# Reading the interface of a minibinder against a DUF2188 domain-containing protein

The target is a DUF2188 domain-containing protein, or possibly one domain of it: MTYFYSLSTSMGQPQQPQITEETIKIWKHLSEKKHWRIVQLPNGYFQTEHRDPQEEDKWYDVTRRETIKAAEAAIDGSVEHYQKKVDFLKGPKVVKTFK

The site spans a loop near the target's N-terminus, neighboring helices, and strands that mix aromatic and charged side chains.

The starting minibinder has 69 residues and meets the site with two helices: YSLAQQIASMQYYFAQDEQFLLALAAAPEEEDDDPERERERARMREAEARSIRRSFGELLRKIMERAMQ

In silico complex, binder last:
């Protein structure tokens, strides 16, 4: 704890803010694929959307792709992105050991 | 956390997420030289950036309104 501000000074970069509970709640929400959907626009593009965490029928548009496969890949990338953020909060884990 | 710290934290992480989501959209699907298709893709990417900023702006606004109650 006493080294916190010393490390930020010695690094010479802006201090990253603390991750708040509201941010964590949003990350957990966006990390679940069931909160995403694909809609096809009148111009034929496939739009990806995520659901509002509290308003069941409110959706926010994010990306548009030429194919449904590309739209689903974008959703999978987003879900993985947020899942990695959530997993990081769980701390370090052993992924490889050598004998 | 103070309210000011919460707002700054959320703005920072939303801006970081915007950069990541735009990078996902940047993957090329086809290498054709049709200038009109390239202009259309550019318009779509610009619209994506606006959508992401709008989405995160609305989420932030709702959280701020609750914190001020």
């Amino acid at each position: 704890m006493t080294y916190f501000y010393s490390l930020s000074t010695s690094m010479g970069q802006p201090q990253q803010p603390q991750i708040t509970e509201e941010t964590i709640k949003i990350w957990k929400h966006l990390s679940e694929k069931k909160h995403w959907r694909i809609v096809q626009l009148p111009n034929g593009y496939f739009q990806t959307e995520h659901r509002d965490p509290q308003e069941e029928d409110k959706w926010y548009d994010v990306t548009r792709r030429e194919t449904i496969k590309a739209a689903e890949a974008a959703i999978d990338g987003s879900v993985e992105h947020y899942q990695k953020k959530v997993d990081f909060l769980k701390g370090p884990k052993v992924v490889k050991t050598f004998k | 956390y103070s309210l000011a710290q919460q707002i700054a934290s959320m703005q920072y992480y939303f801006a970081q997420d915007e950069q990541f989501l735009l990078a996902l959209a940047a993957a090329p699907e086809e290498e054709d030289d049709d200038p009109e298709r390239e202009r259309e893709r550019a318009r779509m990417r610009e619209a994506e950036a606006r959508s992401i900023r709008r989405s995160f702006g609305e989420l932030l606004r709702k959280i701020m309104e609750r914190a001020m109650q």

Every structure here is modelled, and each effect on binding comes from a calculation on the interface rather than an experiment. Each mutant is made from and compared with the best design so far, which I call the template.

## R to S at position 66

Against the template, R to S at position 66 is predicted to underperform. R66, near the end of the binder's second helix, hydrogen bonds to target Q54. Serine may be too short to reach, but the mutant cannot be placed reliably on the target, so that remains a guess. R66 stays.

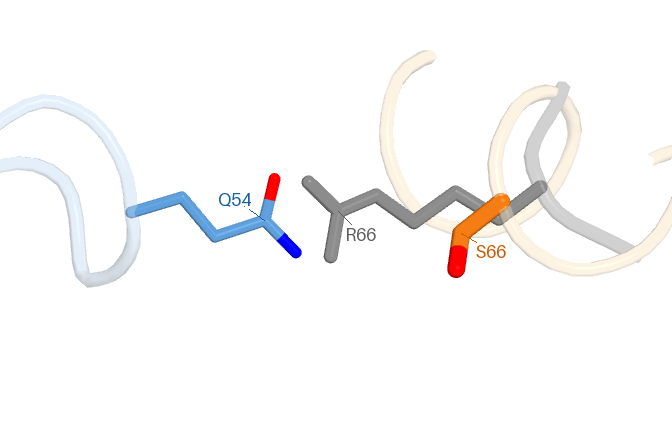
R to S at position 66 beside target Q54, with the old side chain gray, the new one orange and target residues blue. These views use one predicted model apiece and draw its polar contacts as dashes; the text follows the consensus of the predictions, so the two can differ.

## E to K at position 48

If E to K at position 48 is made, the binder is expected to bind far worse. Binder E48 rests against target T63, hydrogen bonds to the backbone of R64 and forms a salt bridge with R65. The mutant gives no trustworthy bound structure, but a positive charge beside those arginines would probably be repelled. The mutation is dropped.

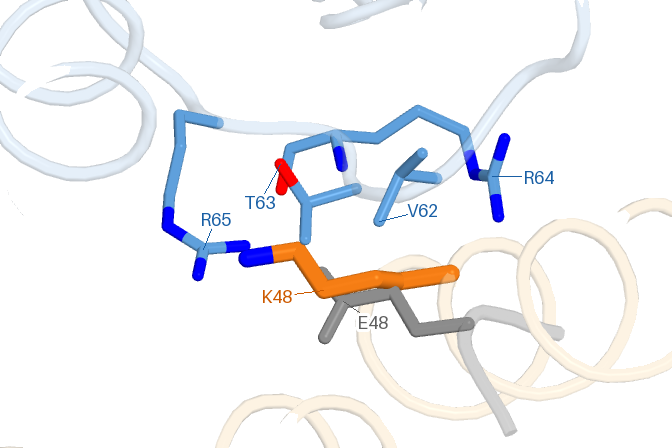
E to K at position 48, laid onto the template's pose, with target V62, T63, R64 and R65.

## I to A at position 63

I to A at position 63 is worth a look, because it improves predicted binding. In the binder's second helix, I63 presses against target E22 and I26, which alanine only grazes. Elsewhere, binder M10 gains contact with target E22, binder E40 meets target Y45, and binder L24 leaves target G77. Binder D17 trades a hydrogen bond to target Y82 for one to W27.

Removing a branched side chain may let the helices settle more comfortably. This mutant becomes the template.

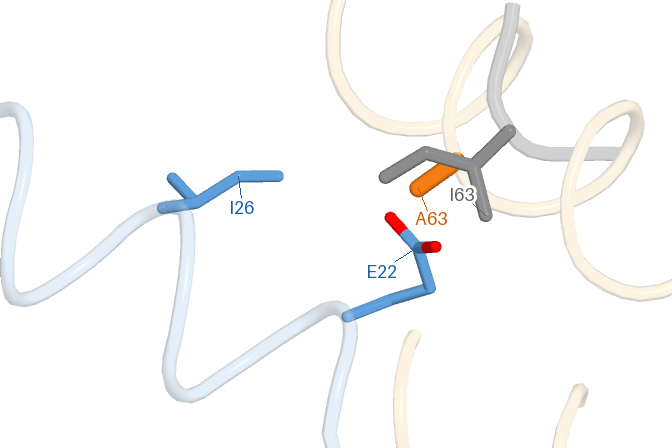
I to A at position 63, with target E22 and I26.

## Y to F at position 13, F to W at position 20, L to V at position 59

Together, Y to F at position 13, F to W at position 20 and L to V at position 59 fall behind the template in predicted binding. Without its hydroxyl, binder residue 13 keeps its packing but loses the hydrogen bond to the backbone of target P17. Binder W20 stays on target H81 and trades S78 for G77, while binder V59 adds target I26 to P53 and Y60.

The missing hydrogen bond is a plausible cost, though no mutation is isolated. None is kept.

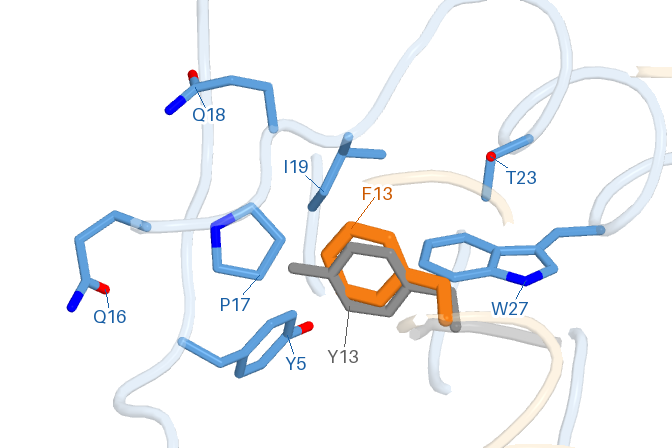
Y to F at position 13, with target residues including P17, I19 and W27.

## M to S at position 10

With M to S at position 10, the binder is predicted to bind far worse. M10, in the binder's first helix, lies against target T20 and E22, whereas serine hardly reaches T20 and T23. A small polar group probably leaves that space poorly filled. M10 stays.

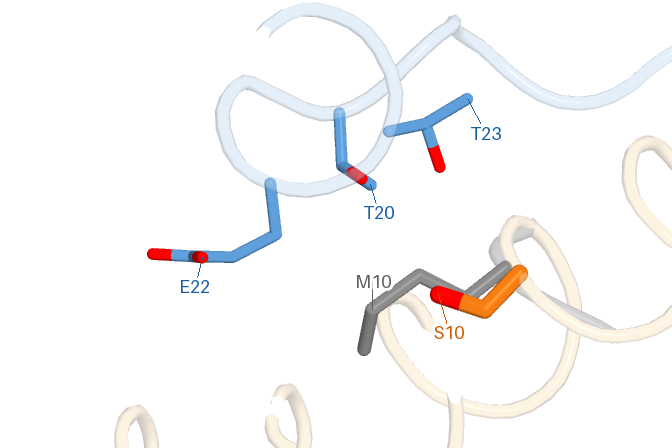
M to S at position 10, with target T20, E22 and T23.

## M to L at position 10

M to L at position 10 deserves a look, because it leaves predicted binding about the same. Leucine gives up target T20 but still packs against E22. Set beside the serine result, this suggests that nonpolar bulk matters more than methionine's exact shape. The template is unchanged.

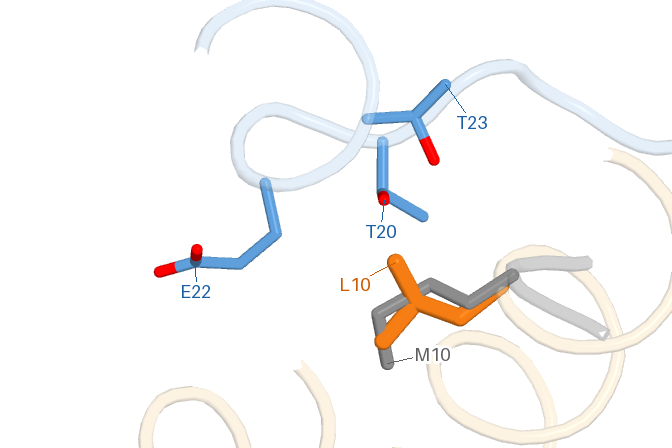
M to L at position 10, with target T20, E22 and T23.

## S to E at position 9, A to K at position 15, A to L at position 47

The set of S to E at position 9, A to K at position 15 and A to L at position 47 is predicted to underperform the template. Binder S9 hydrogen bonds to the backbone of target Q18; glutamate instead lies along Q18 to T20 and bonds to T20 and T23. Meanwhile, binder Y13 loses its hold on target P17, and binder M10 leaves target E22. Binder positions 15 and 47 make little or no contact either way.

The larger residue 9 may disrupt its neighbors' fit, though the effects cannot be separated. The set is dropped.

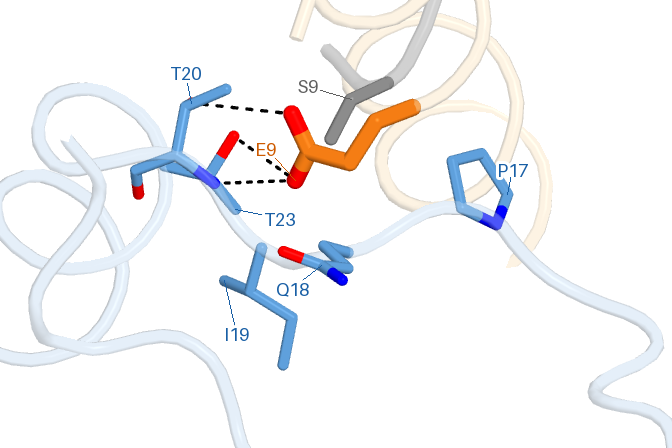
S to E at position 9, with target P17, Q18, I19, T20 and T23.

## L to F at position 24, A to P at position 47, S to T at position 55

If L to F at position 24, A to P at position 47 and S to T at position 55 are made, computed binding gets worse. Binder F24 keeps target A74 and adds G77, but loses a backbone hydrogen bond to R65. Binder T55 keeps target Y60 and adds H50 and the D61 backbone.

Proline, like alanine, only brushes target R64, but it lacks a backbone NH and may distort the binder's second helix. Binder E40 and R41 also lose target Y45 and E66, respectively. No single mutation can be blamed, and none is kept.

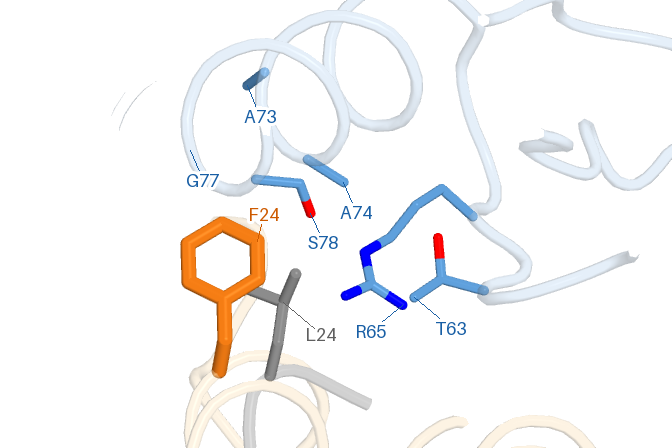
L to F at position 24, with target residues including R65, A74 and G77.

## E to D at position 48

E to D at position 48 merits attention, because it greatly improves predicted binding. Aspartate retains the packing against target T63, the hydrogen bond to the R64 backbone and the salt bridge with R65, and now pairs with the charge of R64 too. Binder A47 settles against target R64 and binder R41 against target E66, although binder L59 leaves target Y60.

The shorter acid seems to fit these arginines better, and a need for negative charge would also explain the lysine result. This is the new template.

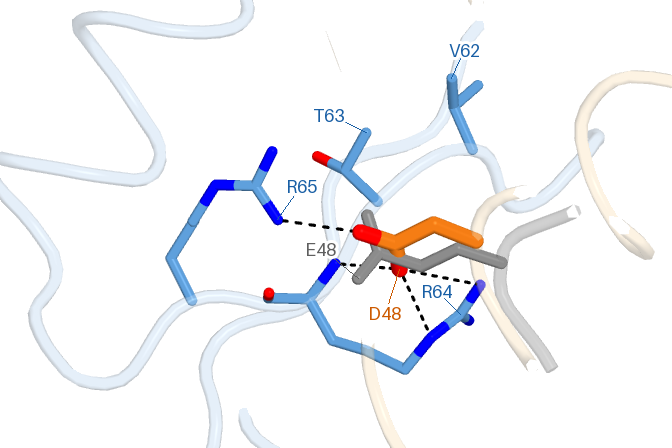
E to D at position 48, with target V62, T63, R64 and R65.

## S to H at position 55

S to H at position 55 roughly matches the template in predicted binding. Binder S55 sits against target Y60, whereas histidine packs with and hydrogen bonds to target H50. The exchange may simply balance out, and S55 stays.

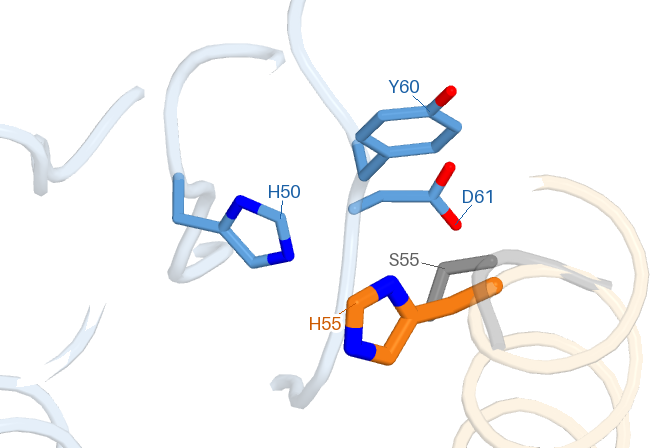
S to H at position 55, with target H50, Y60 and D61.

## M to D at position 44

If M to D at position 44 is made, the binder is expected to bind worse. Binder M44 lies across target Y45 and R64, while aspartate scarcely reaches Y45. Binder E40 and R41 also lose their contacts with target Y45 and E66. Despite the nearby arginine, this spot appears to prefer a long nonpolar chain to a short acid. M44 stays.

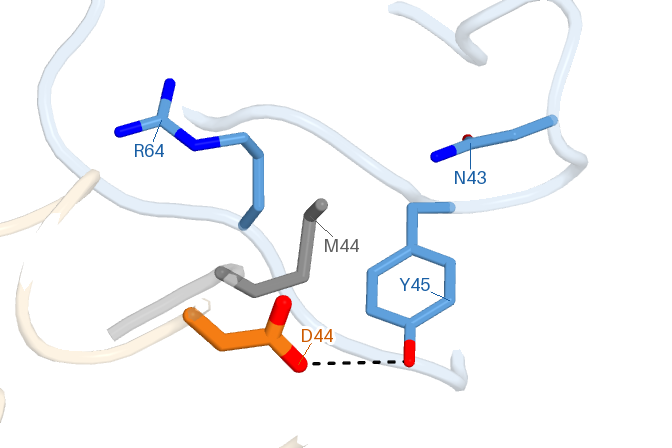
M to D at position 44, with target N43, Y45 and R64.

## Y to H at position 1

Y to H at position 1 is worth a look, because it hardly moves predicted binding. Both rings rest against target Q18, and histidine adds a hydrogen bond to it. At the binder's presumably mobile tip, such a bond may be worth little. Y1 stays.

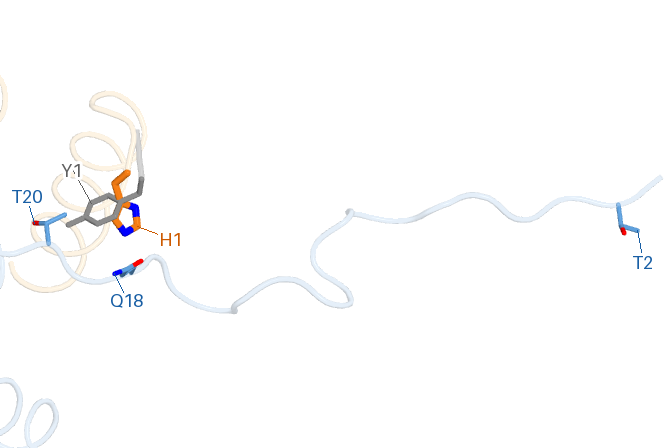
Y to H at position 1, with target T2, Q18 and T20.

## F to V at position 20, R to N at position 37, F to M at position 56

Combined, F to V at position 20, R to N at position 37 and F to M at position 56 are predicted to outperform the template. Binder V20 keeps the contact with target H81, binder N37 gives up a salt bridge with target E66, and binder residue 56 still only skims target Y82. Binder L21 now packs against target S78 and Y82.

Trimming the aromatic rings may make room for L21, but similar contacts appear in mutants with no predicted gain, so the explanation is incomplete. The mutations enter the template together.

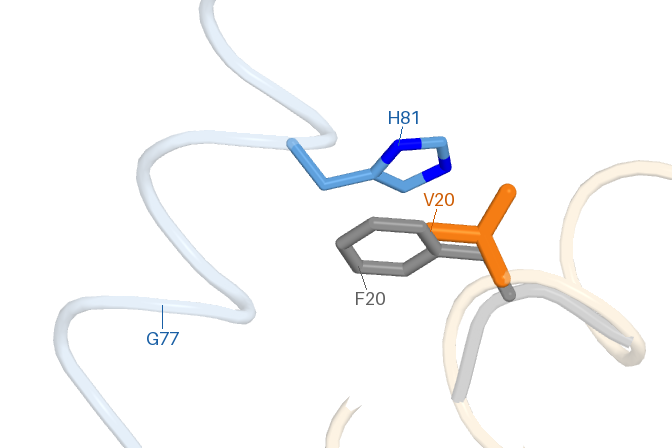
F to V at position 20, with target G77 and H81.

## R to K at position 41

With R to K at position 41, the binder is expected to bind about equally well. Lysine preserves the salt bridge with target E66, which suggests that either positive side chain will serve. The template keeps R41.

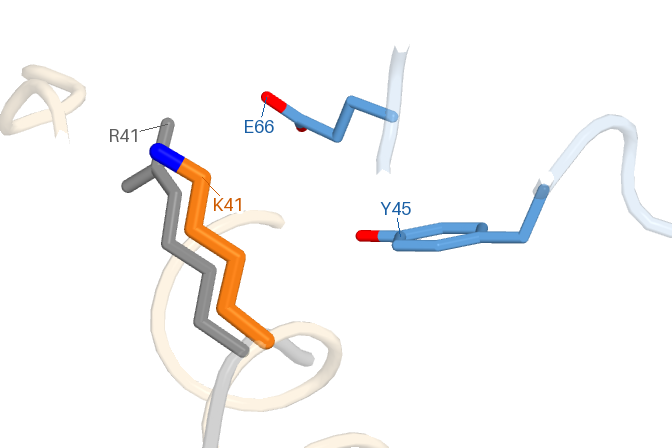
R to K at position 41, with target Y45 and E66.

## E to M at position 40

E to M at position 40 deserves a look, because it leaves computed binding essentially level. Both side chains lean on target Y45, so the contact probably depends more on chain length than on charge. E40 stays.

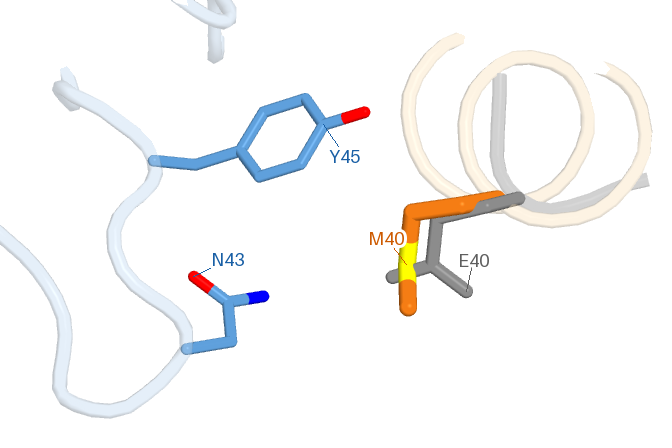
E to M at position 40, with target N43 and Y45.

## D to L at position 17

Against the template, D to L at position 17 is predicted to underperform by a wide margin. D17, in the binder's first helix, hydrogen bonds to target W27 and H81, touches Y82 and forms a salt bridge with K85. Leucine holds no lasting contact, and binder M10 and Y13 lose target E22 and P17, respectively. The carboxylate likely anchors this stretch of helix, so D17 stays.

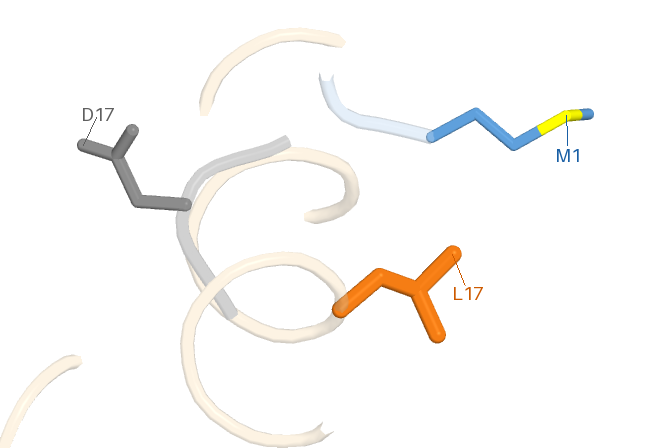
D to L at position 17, with the template laid onto the mutant's pose and target M1 drawn.

## What this target wants from a binder

The best design overall is: YSLAQQIASMQYYFAQDEQVLLALAAAPEEEDDDPENERERARMREADARSIRRSMGELLRKAMERAMQ

It carries F to V at position 20, R to N at position 37, E to D at position 48, F to M at position 56 and I to A at position 63. Its predicted binding is far better than the starting design's.

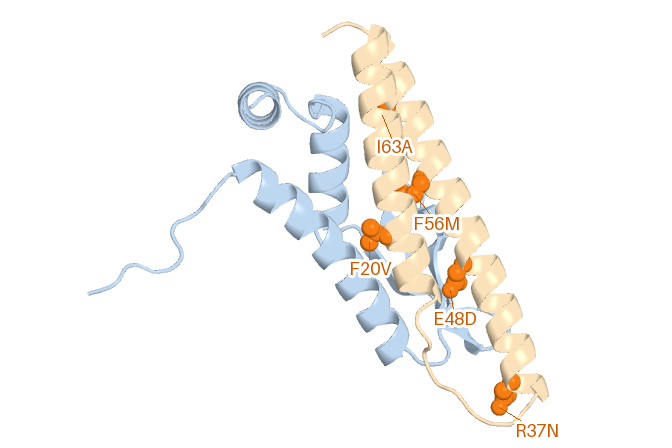
The whole final complex, with the target pale blue, the binder pale orange and side chains that differ from the start as orange spheres.

The predictions favor an acidic anchor on each binder helix: D17 facing target W27, H81 and K85, and D48 facing target R64 and R65. They also favor nonpolar bulk at binder position 10, against target T20 and E22, and at binder position 44, against target Y45. Binder S9 and Y13 hydrogen bond to the target's loop backbone and look worth keeping, though that evidence comes from combined mutations. Arginine is preferred to serine at binder position 66, where it ends up paired with target E22.

Smaller suits binder position 63, and possibly 20. Binder positions 1, 40, 41 and 55 tolerate the single swaps tried.

The predictions argue against a positive charge at binder position 48, a hydrophobic replacement at 17, short polar residues at 10 or 44, and probably proline within the second helix. Judge any new contact by what its neighbors lose, since an added hydrogen bond does not by itself mean better predicted binding.